User: The target is the Brevundimonas gpW family head-tail joining protein: MTTPAQCLVEAEAAYHALMTGRAAVTVTDQSGESITYGRARASDLAGYITNLKQQISGRPSPKTIRFRTSKGI

The starting antibody Fv, numbered sequentially along each chain: VH: QVQLQESGPGLVQPSQSLSITCTVSGFSFTRSRVHWVRQSPGKGLEWLGVINLYGPPNYNAAFISRLSISKDNSKSQVFFKMNSLQTNDTAIYFCVRDHPRIKALAYWGQGTLVTVSA VL: DVLMTQTPLSLPVSLGDQASISCRSSQTFLDDDGGLFFEWYLQKPGQSPKLLIYKISNRDSGVPDRFSGSGSGTDFTLKISRVEAADLGVYYCFQSYDLPLTFGGGTKLEIK

In silico complex, binder last:
């Protein structure tokens, strides 16, 4: 997956599956790393989705903006 | 090599706040969640909360009214703050990084003893 | 909350004995990937807890094969085939399936 829009499609499908009864879902993030989300981590997957939507729109979330680029970018 | 080091006050008076800094070294700080766990004679191991990658922190409901967890990615530090301490909050406090692939609590700090005494 | 009930609380053994530690959860984990969220930890005297078993039965790197985990549903077991001095300490089961994440009460493995 190479674009925020493609990542968003996968992440939303995974979130839906998790919310409708799957014990766990696995999502490949923008760095190429596989992350497994369970019920206890659902809010973090929702946060990832929000982050992707903001990348697509060019607008940061007012209350969820975080520095995700720890290398000083 | 992943290492975590807690830095806290040691002794706290009742009703005061506790602040602990966890300094993380090694690969993948920005790709890891950091949990807080305490250990006391009366309650054993208690999970307190986690700072997530993207979403807000998750807190144990028993502590949510007085606990906040935050981080500074540029310093590889996680901050733990708990208000209104009482003597039964005396415990060893650990920061713990989960394993990126297996998601278990694989990397534990040494812990910092916090004693709450009048 | 998912309650994790360990038995026994204390398990005195002689070196070379087989030991068995039980953990029961108050809720069933889903069979497909639910086991991804169950672990065993060992805390040796004076040390931090250390991951021993993940996904019910998988040994962490460096864990001897005399440790074995099993279980399903609500009932989980850790077995040690021949106890050595290095195995003494407190064993904890743990679930990360549902919030809050919860540990068992611990089982102290000690010499008779």
């Amino acid at each position: 997956m190479t674009t925020p829009a493609q990542c968003l499609v996968e992440a939303e499908a995974a979130y839906h599956a998790l919310m409708t009864g799957r014990a766990a879902v696995t999502v490949t993030d923008q760095s190429g790393e596989s992350i497994t989300y369970g019920r206890a981590r659902a809010s973090d997957l929702a946060g990832y989705i929000t982050n992707l939507k903001q990348q697509i729109s060019g607008r940061p979330s007012p209350k969820t903006i975080r520095f995700r680029t720890s290398k000083g970018i | 090599q992943v290492q975590l080091q807690e830095s806290g006050p040691g002794l706290v008076q009742p009703s005061q706040s506790l602040s602990i800094t966890c300094t993380v070294s090694g690969f993948s700080f920005t790709r890891s969640r950091v949990h807080w766990v305490r250990q006391s004679p009366g309650k054993g191991l208690e999970w307190l909360g986690v700072i997530n990658l993207y979403g807000p922190p998750n807190y144990n409901a028993a502590f949510i009214s007085r606990l906040s967890i935050s981080k500074d990615n540029s310093k590889s530090q996680v901050f733990f703050k708990m208000n209104s301490l009482q003597t039964n909050d005396t415990a060893i406090y650990f920061c713990v990084r989960d394993h990126p692939r297996i998601k278990a609590l694989a990397y534990w700090g040494q812990g910092t003893l916090v004693t709450v005494s009048a | 909350d998912v309650l994790m009930t360990q038995t026994p609380l204390s398990l005195p053994v002689s070196l070379g004995d087989q030991a068995s530690i039980s953990c029961r959860s108050s809720q069933t984990f889903l069979d497909d990937d639910g086991g991804l969220f169950f672990e065993w930890y060992l805390q040796k005297p004076g040390q931090s807890p250390k991951l021993l078993i993940y996904k019910i039965s998988n040994r962490d790197s460096g864990v001897p094969d005399r440790f074995s985990g099993s279980g399903s549903g609500t009932d989980f077991t850790l077995k040690i085939s021949r106890v050595e001095a290095a195995d003494l300490g407190v064993y904890y089961c743990f679930q990360s399936y549902d919030l809050p994440l919860t540990f068992g009460g611990g089982t102290k493995l000690e010499i008779k």

Expert: However plausible, the structures and binding effects described here are computed, not measured.

User: What does VH R33Y+L53R+G55E do?

Expert: It scores far below the start, which remains the working design. Originally, VH R33 rests against target R41, while the CDR-H2 backbone at 53 and 55 hydrogen-bonds to target D44. The variant cannot be placed reliably, so its contacts offer no explanation.

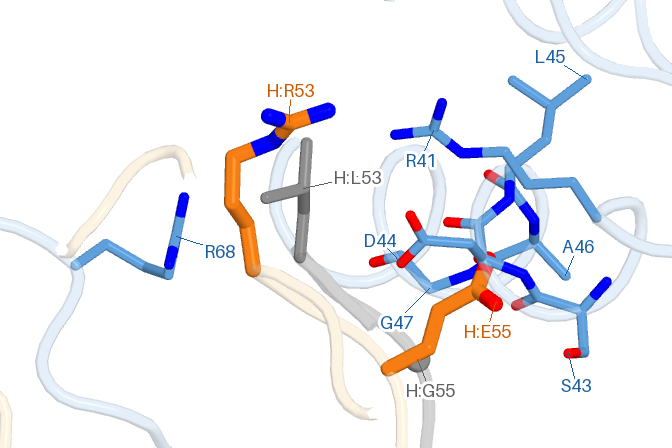
VH G55E+L53R overlaid on the earlier pose near target R41, S43 and D44, with old side chains gray, new ones orange and target residues blue. The close-ups each come from a single predicted structure, whose polar contacts are dashed; the discussion ignores those that don't recur across predictions.

User: And VL Y97L?

Expert: This scores above the start and becomes the working design. In CDR-L3, leucine gives up tyrosine's contact with target A23 and hydrogen bond to R39, but keeps the R39 packing and backbone bond to A40. A smaller hydrophobic side chain apparently suffices.

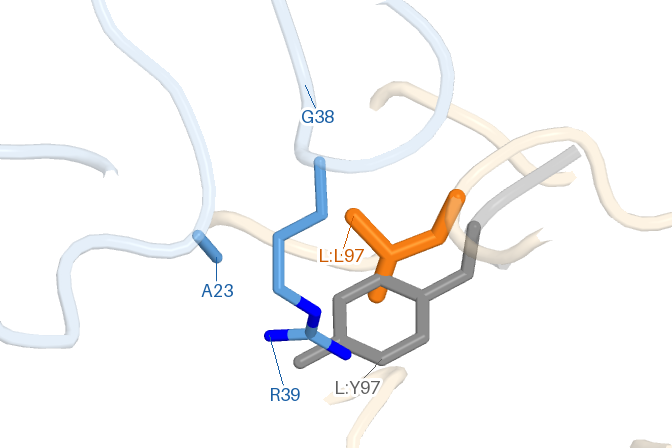
VL Y97L beside target A23, G38 and R39.

User: How about VH R33Y+G55L+I102L?

Expert: It falls far below the working design. VH 33 moves from target R41 to D44, and VH 102 leaves T36. VH L55 lies against target S43 and G47 but loses glycine's backbone bond to D44, perhaps because a side chain crowds the helix.

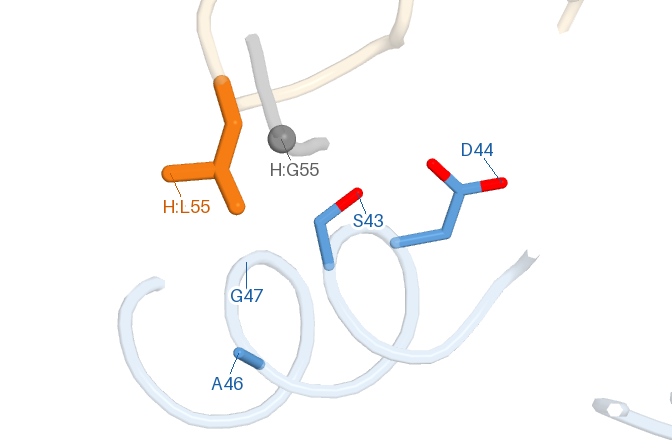
VH G55L beside target S43, D44 and G47.

User: What about VH N52W alone?

Expert: The score drops far below the working design's. Tryptophan contacts target D44 as asparagine does, but the binding pose moves, suggesting the ring is too bulky for this part of CDR-H2.

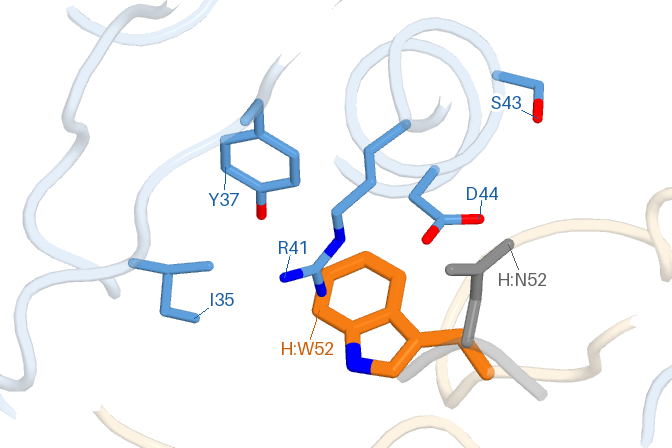
VH N52W near target Y37, R41 and D44.

User: How does VH N58D+K103N fare?

Expert: It scores above the working design, and both swaps carry forward. VH D58 keeps the hydrogen bond to target S43, possibly strengthened by its charge. In CDR-H3, N103 grazes target T36 and R41, where lysine has no stable contact and may be repelled. VH Y54 also gains a hydrogen bond to target D29. Neither swap can be credited alone.

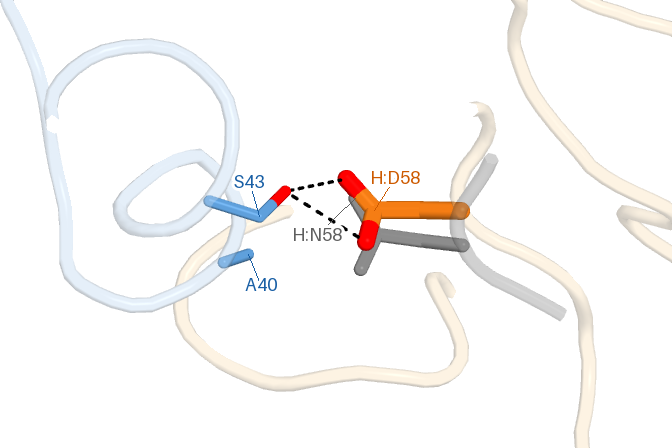
VH N58D beside target A40 and S43.

User: And VH L53S+G55K with VL S96N?

Expert: That variant scores below the working design. VH S53 preserves the backbone bond to target D44, but VH K55 trades its own for packing against S43, and VH Y54 loses its bond to D29. Gains, including a hydrogen bond from VL N96 to target R41, apparently fail to compensate.

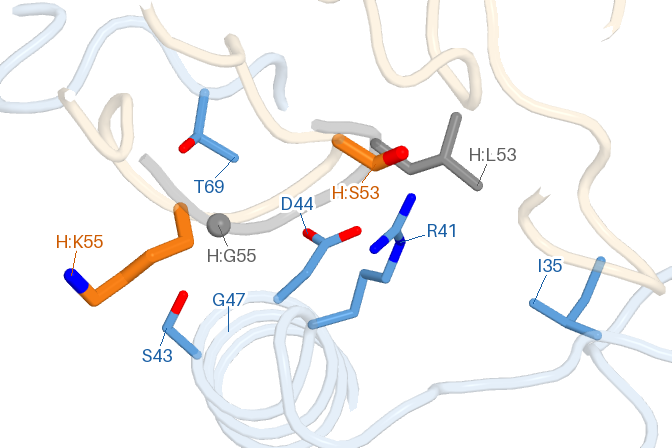
VH G55K+L53S near target S43, D44 and G47.

User: What happens with VH P56S and VL D32L?

Expert: Together they score below the working design. They lose faint contacts with target S43 and A23, respectively. Around target D44, VH R33 and N52 gain polar bonds while VH L53 loses its backbone bond, so proline may help shape CDR-H2.

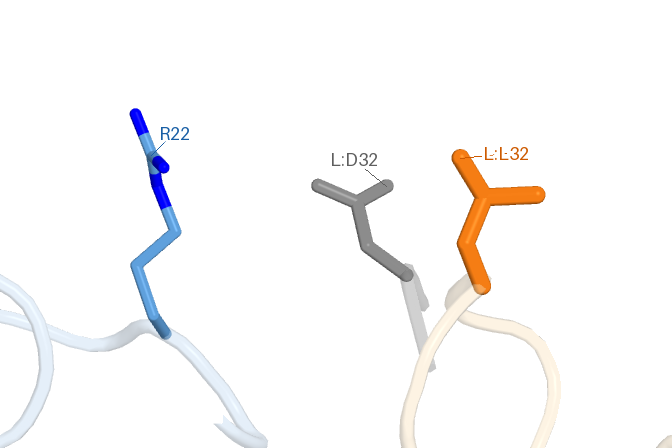
VL D32L near target R22.

User: How about VH N52T+Y54F?

Expert: It lands far below the working design. VH T52 still meets target D44, and VH F54 still lies against G47, Y48 and N51, but lacks the hydroxyl that bonds to D29. VH G55 also loses its backbone bond to target D44. Either swap could be responsible.

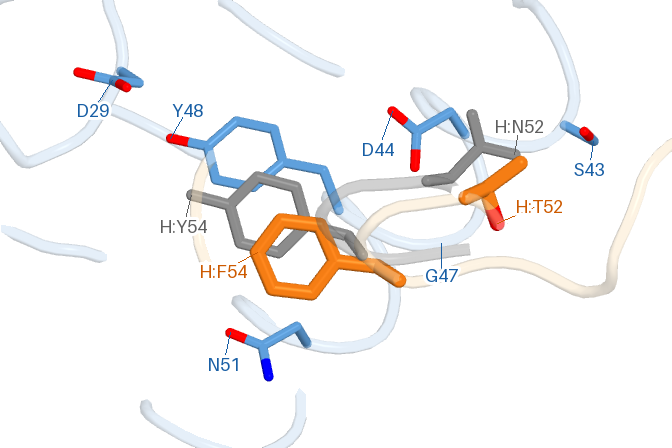
VH Y54F+N52T near target D29, D44, Y48 and N51.

User: And VH R33D+D58S?

Expert: This pair scores far below the working design. In CDR-H1, D33 forms a salt bridge with target R41 but brings negative charge near D44, plausibly exchanging one repulsion for another. Meanwhile, VH 58 loses its hydrogen bond to target S43.

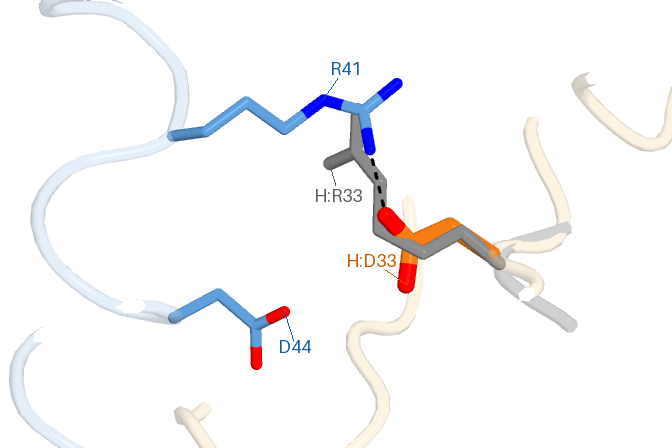
VH R33D near target R41 and D44, with the old binder overlaid on the new pose.

User: What does VL L36K+F37W+L99F do?

Expert: It scores far below the working design. In CDR-L1, position 36 loses its faint contacts, and W37 meets target T36 instead of A24 and G38, small residues that may suit phenylalanine better. VL 99 stays against target A40.

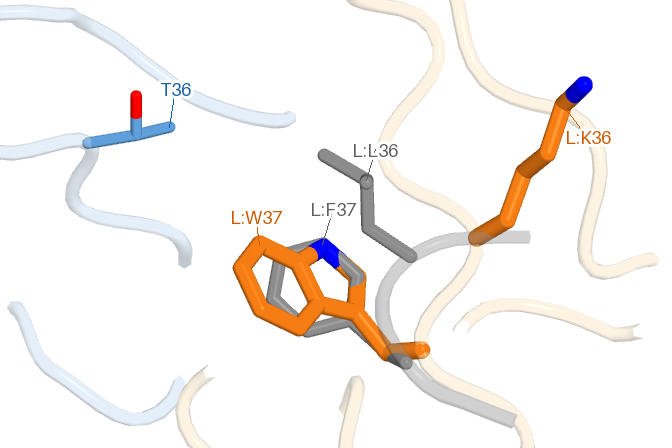
VL F37W+L36K near target T36, with the old binder overlaid on the new pose.

User: And VL D33K alone?

Expert: The score is about level, so the working design stands. Aspartate only skims target R22, A23 and A24 here. Lysine puts a like charge near R22 at no clear cost, suggesting a tolerant edge.

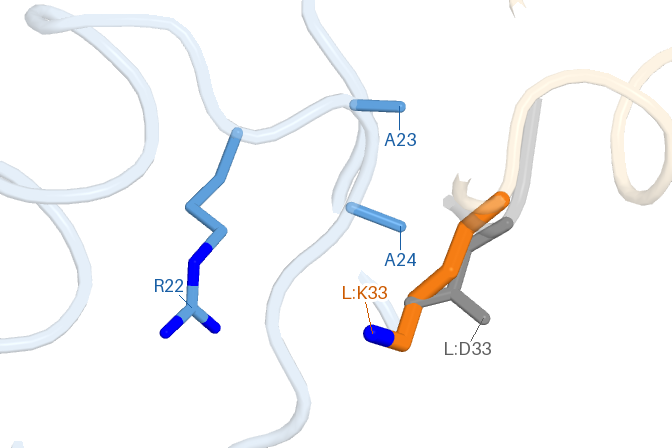
VL D33K beside target R22, A23 and A24.

User: What about VH R33A with VL D32E?

Expert: That comes in below the working design. Alanine removes a like charge beside target R41 but also most of the packing, so arginine's reach may outweigh its repulsion. VL 32 loses a slight contact with target A23.

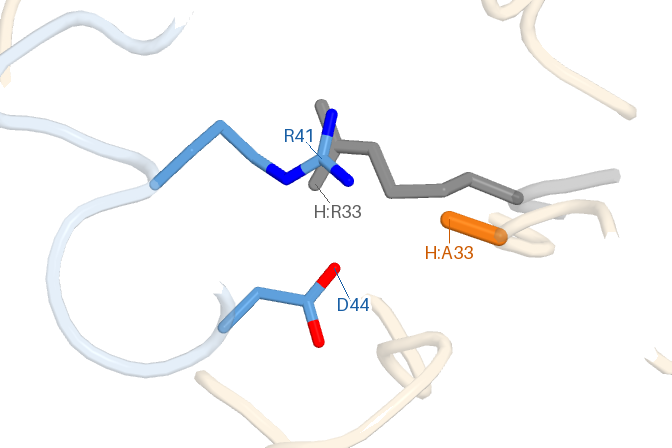
VH R33A near target R41 and D44.

User: How does VH L53M+D58R with VL D33Q fare?

Expert: It scores far below the working design. VH M53 adds packing against target I35, the bonds to D44 and S43 persist, and VL 33 remains peripheral. VH Y54 loses its bond to target D29, but the contacts don't explain so large a drop.

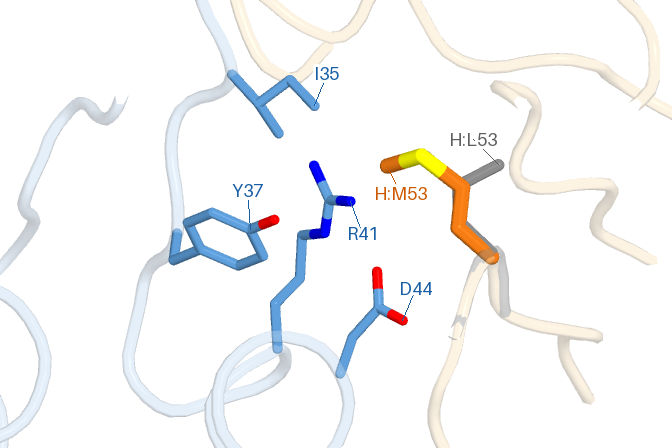
VH L53M near target I35, Y37 and D44.

User: And VH P57T+P100K+A106D?

Expert: This scores above the working design and replaces it. Where proline only brushes target S34, K100 in CDR-H3 lays its long side chain against I35 and takes over the D29 salt bridge from VH R31. VH R33 gains a salt bridge to target D44, though VH Y54 loses its D29 bond. VH T57 grazes target S43, and VH 106 still makes no stable contact. Lysine seems the likeliest contributor, but no variant isolates it.

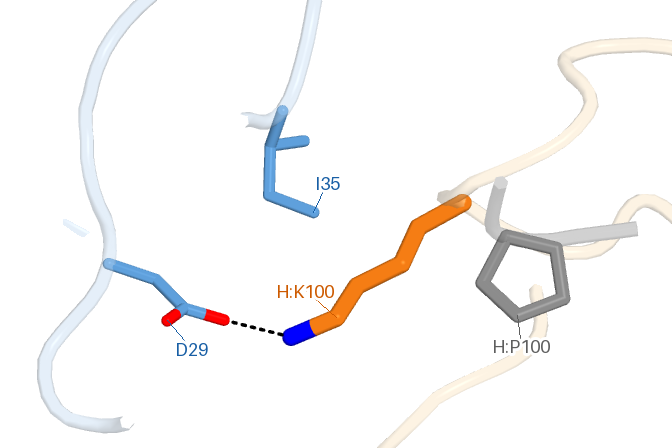
VH P100K near target D29 and I35, with the old binder overlaid on the new pose.

User: What about VH R101Y with VL L30V?

Expert: They roughly tie with the working design and are not kept. VH 101 exchanges its salt bridge with target E33 for broader packing and hydrogen bonds to D29 and S31. VH R31 also loses its E33 bridge, and VL 30 leaves target A23. Gains and losses may cancel.

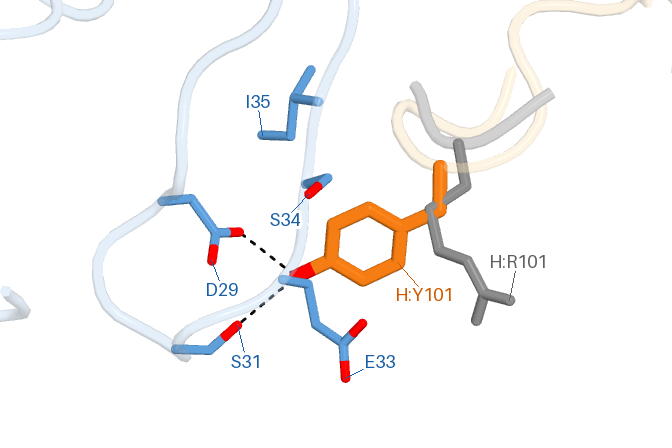
VH R101Y near target D29, S31, E33 and I35.

User: And VL L30I?

Expert: The score hardly moves, so leucine stays. Its contact with target A23 and the salt bridge from VL D33 to target R22 both disappear in the variant, suggesting neither matters much.

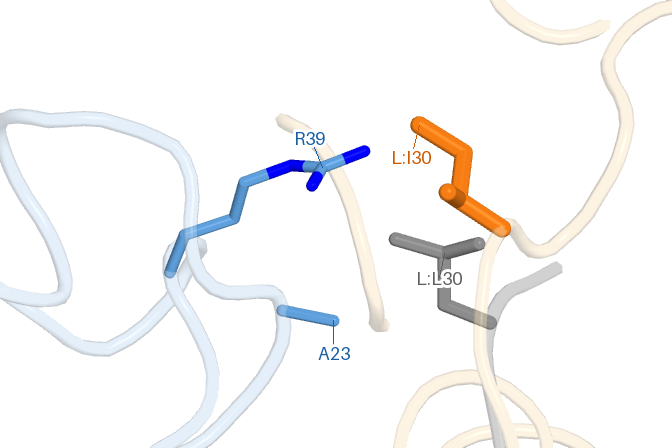
VL L30I near target A23 and R39.

User: What does VH L53V+P56A do?

Expert: It scores below the working design. Both positions disengage, VH 53 from target D44 and VH 56 from S43 and G47, probably loosening CDR-H2's fit against the helix. The salt bridge to target D29 reverts from VH K100 to VH R31.

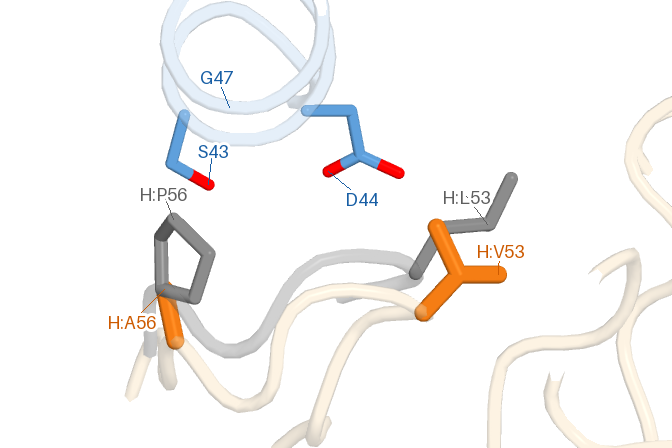
VH P56A+L53V near target S43, D44 and G47.

User: How about VL L30R?

Expert: It scores about even with the working design and is not kept. Arginine replaces packing against target A23 with a hydrogen bond to the G21 backbone, again suggesting a permissive position.

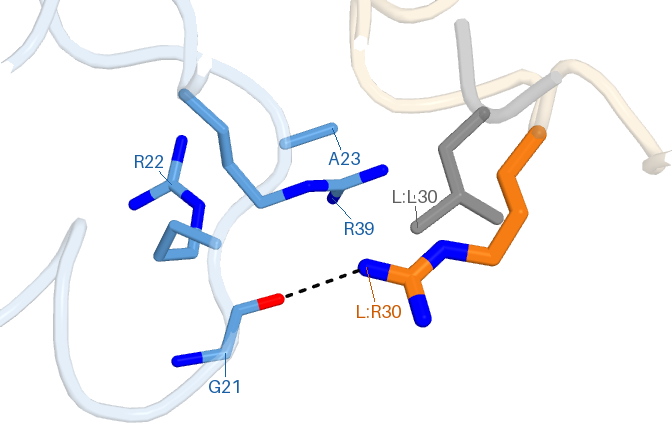
VL L30R near target G21, R22 and A23.

User: Which design is best overall?

Expert: The one carrying VH P57T+N58D+P100K+K103N+A106D and VL Y97L. It scores far above the start, with a confidently predicted interface.

Its sequence: VH: QVQLQESGPGLVQPSQSLSITCTVSGFSFTRSRVHWVRQSPGKGLEWLGVINLYGPTDYNAAFISRLSISKDNSKSQVFFKMNSLQTNDTAIYFCVRDHKRINALDYWGQGTLVTVSA VL: DVLMTQTPLSLPVSLGDQASISCRSSQTFLDDDGGLFFEWYLQKPGQSPKLLIYKISNRDSGVPDRFSGSGSGTDFTLKISRVEAADLGVYYCFQSLDLPLTFGGGTKLEIK

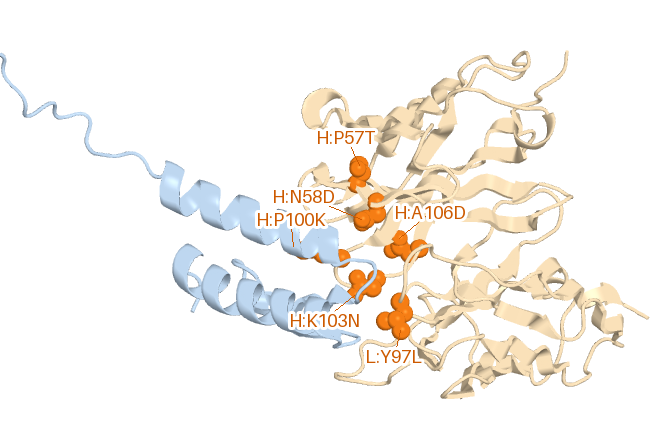
The final complex, with the target pale blue, the binder pale orange and side chains that differ from the start as orange spheres.

User: What does this target want from a binder?

Expert: The predictions favor a CDR-H2 fitted closely to the target helix around S43 and D44: compact VH N52, leucine at 53, aromatic Y54, glycine at 55, proline at 56 and a hydrogen-bonding aspartate at 58.

Around it, they favor complementary charges. Long, basic VH R31, K100 and R101 face target D29 and E33, while VH R33 reaches D44. Acidic VH D98 and VL D98 pair with target R41 and R39, respectively, and neutral VH N103 sits by T36 and R41. Hydrophobic VL F37, L97 and L99 cover target A23, A24 and G38 through A40. VL 30 and 33 appear tolerant.

The clearest thing to avoid is bulk at VH 52. The predictions also disfavor replacing VH R33, L53, G55, P56 or D58, or enlarging VL F37, although that evidence comes only from combined swaps.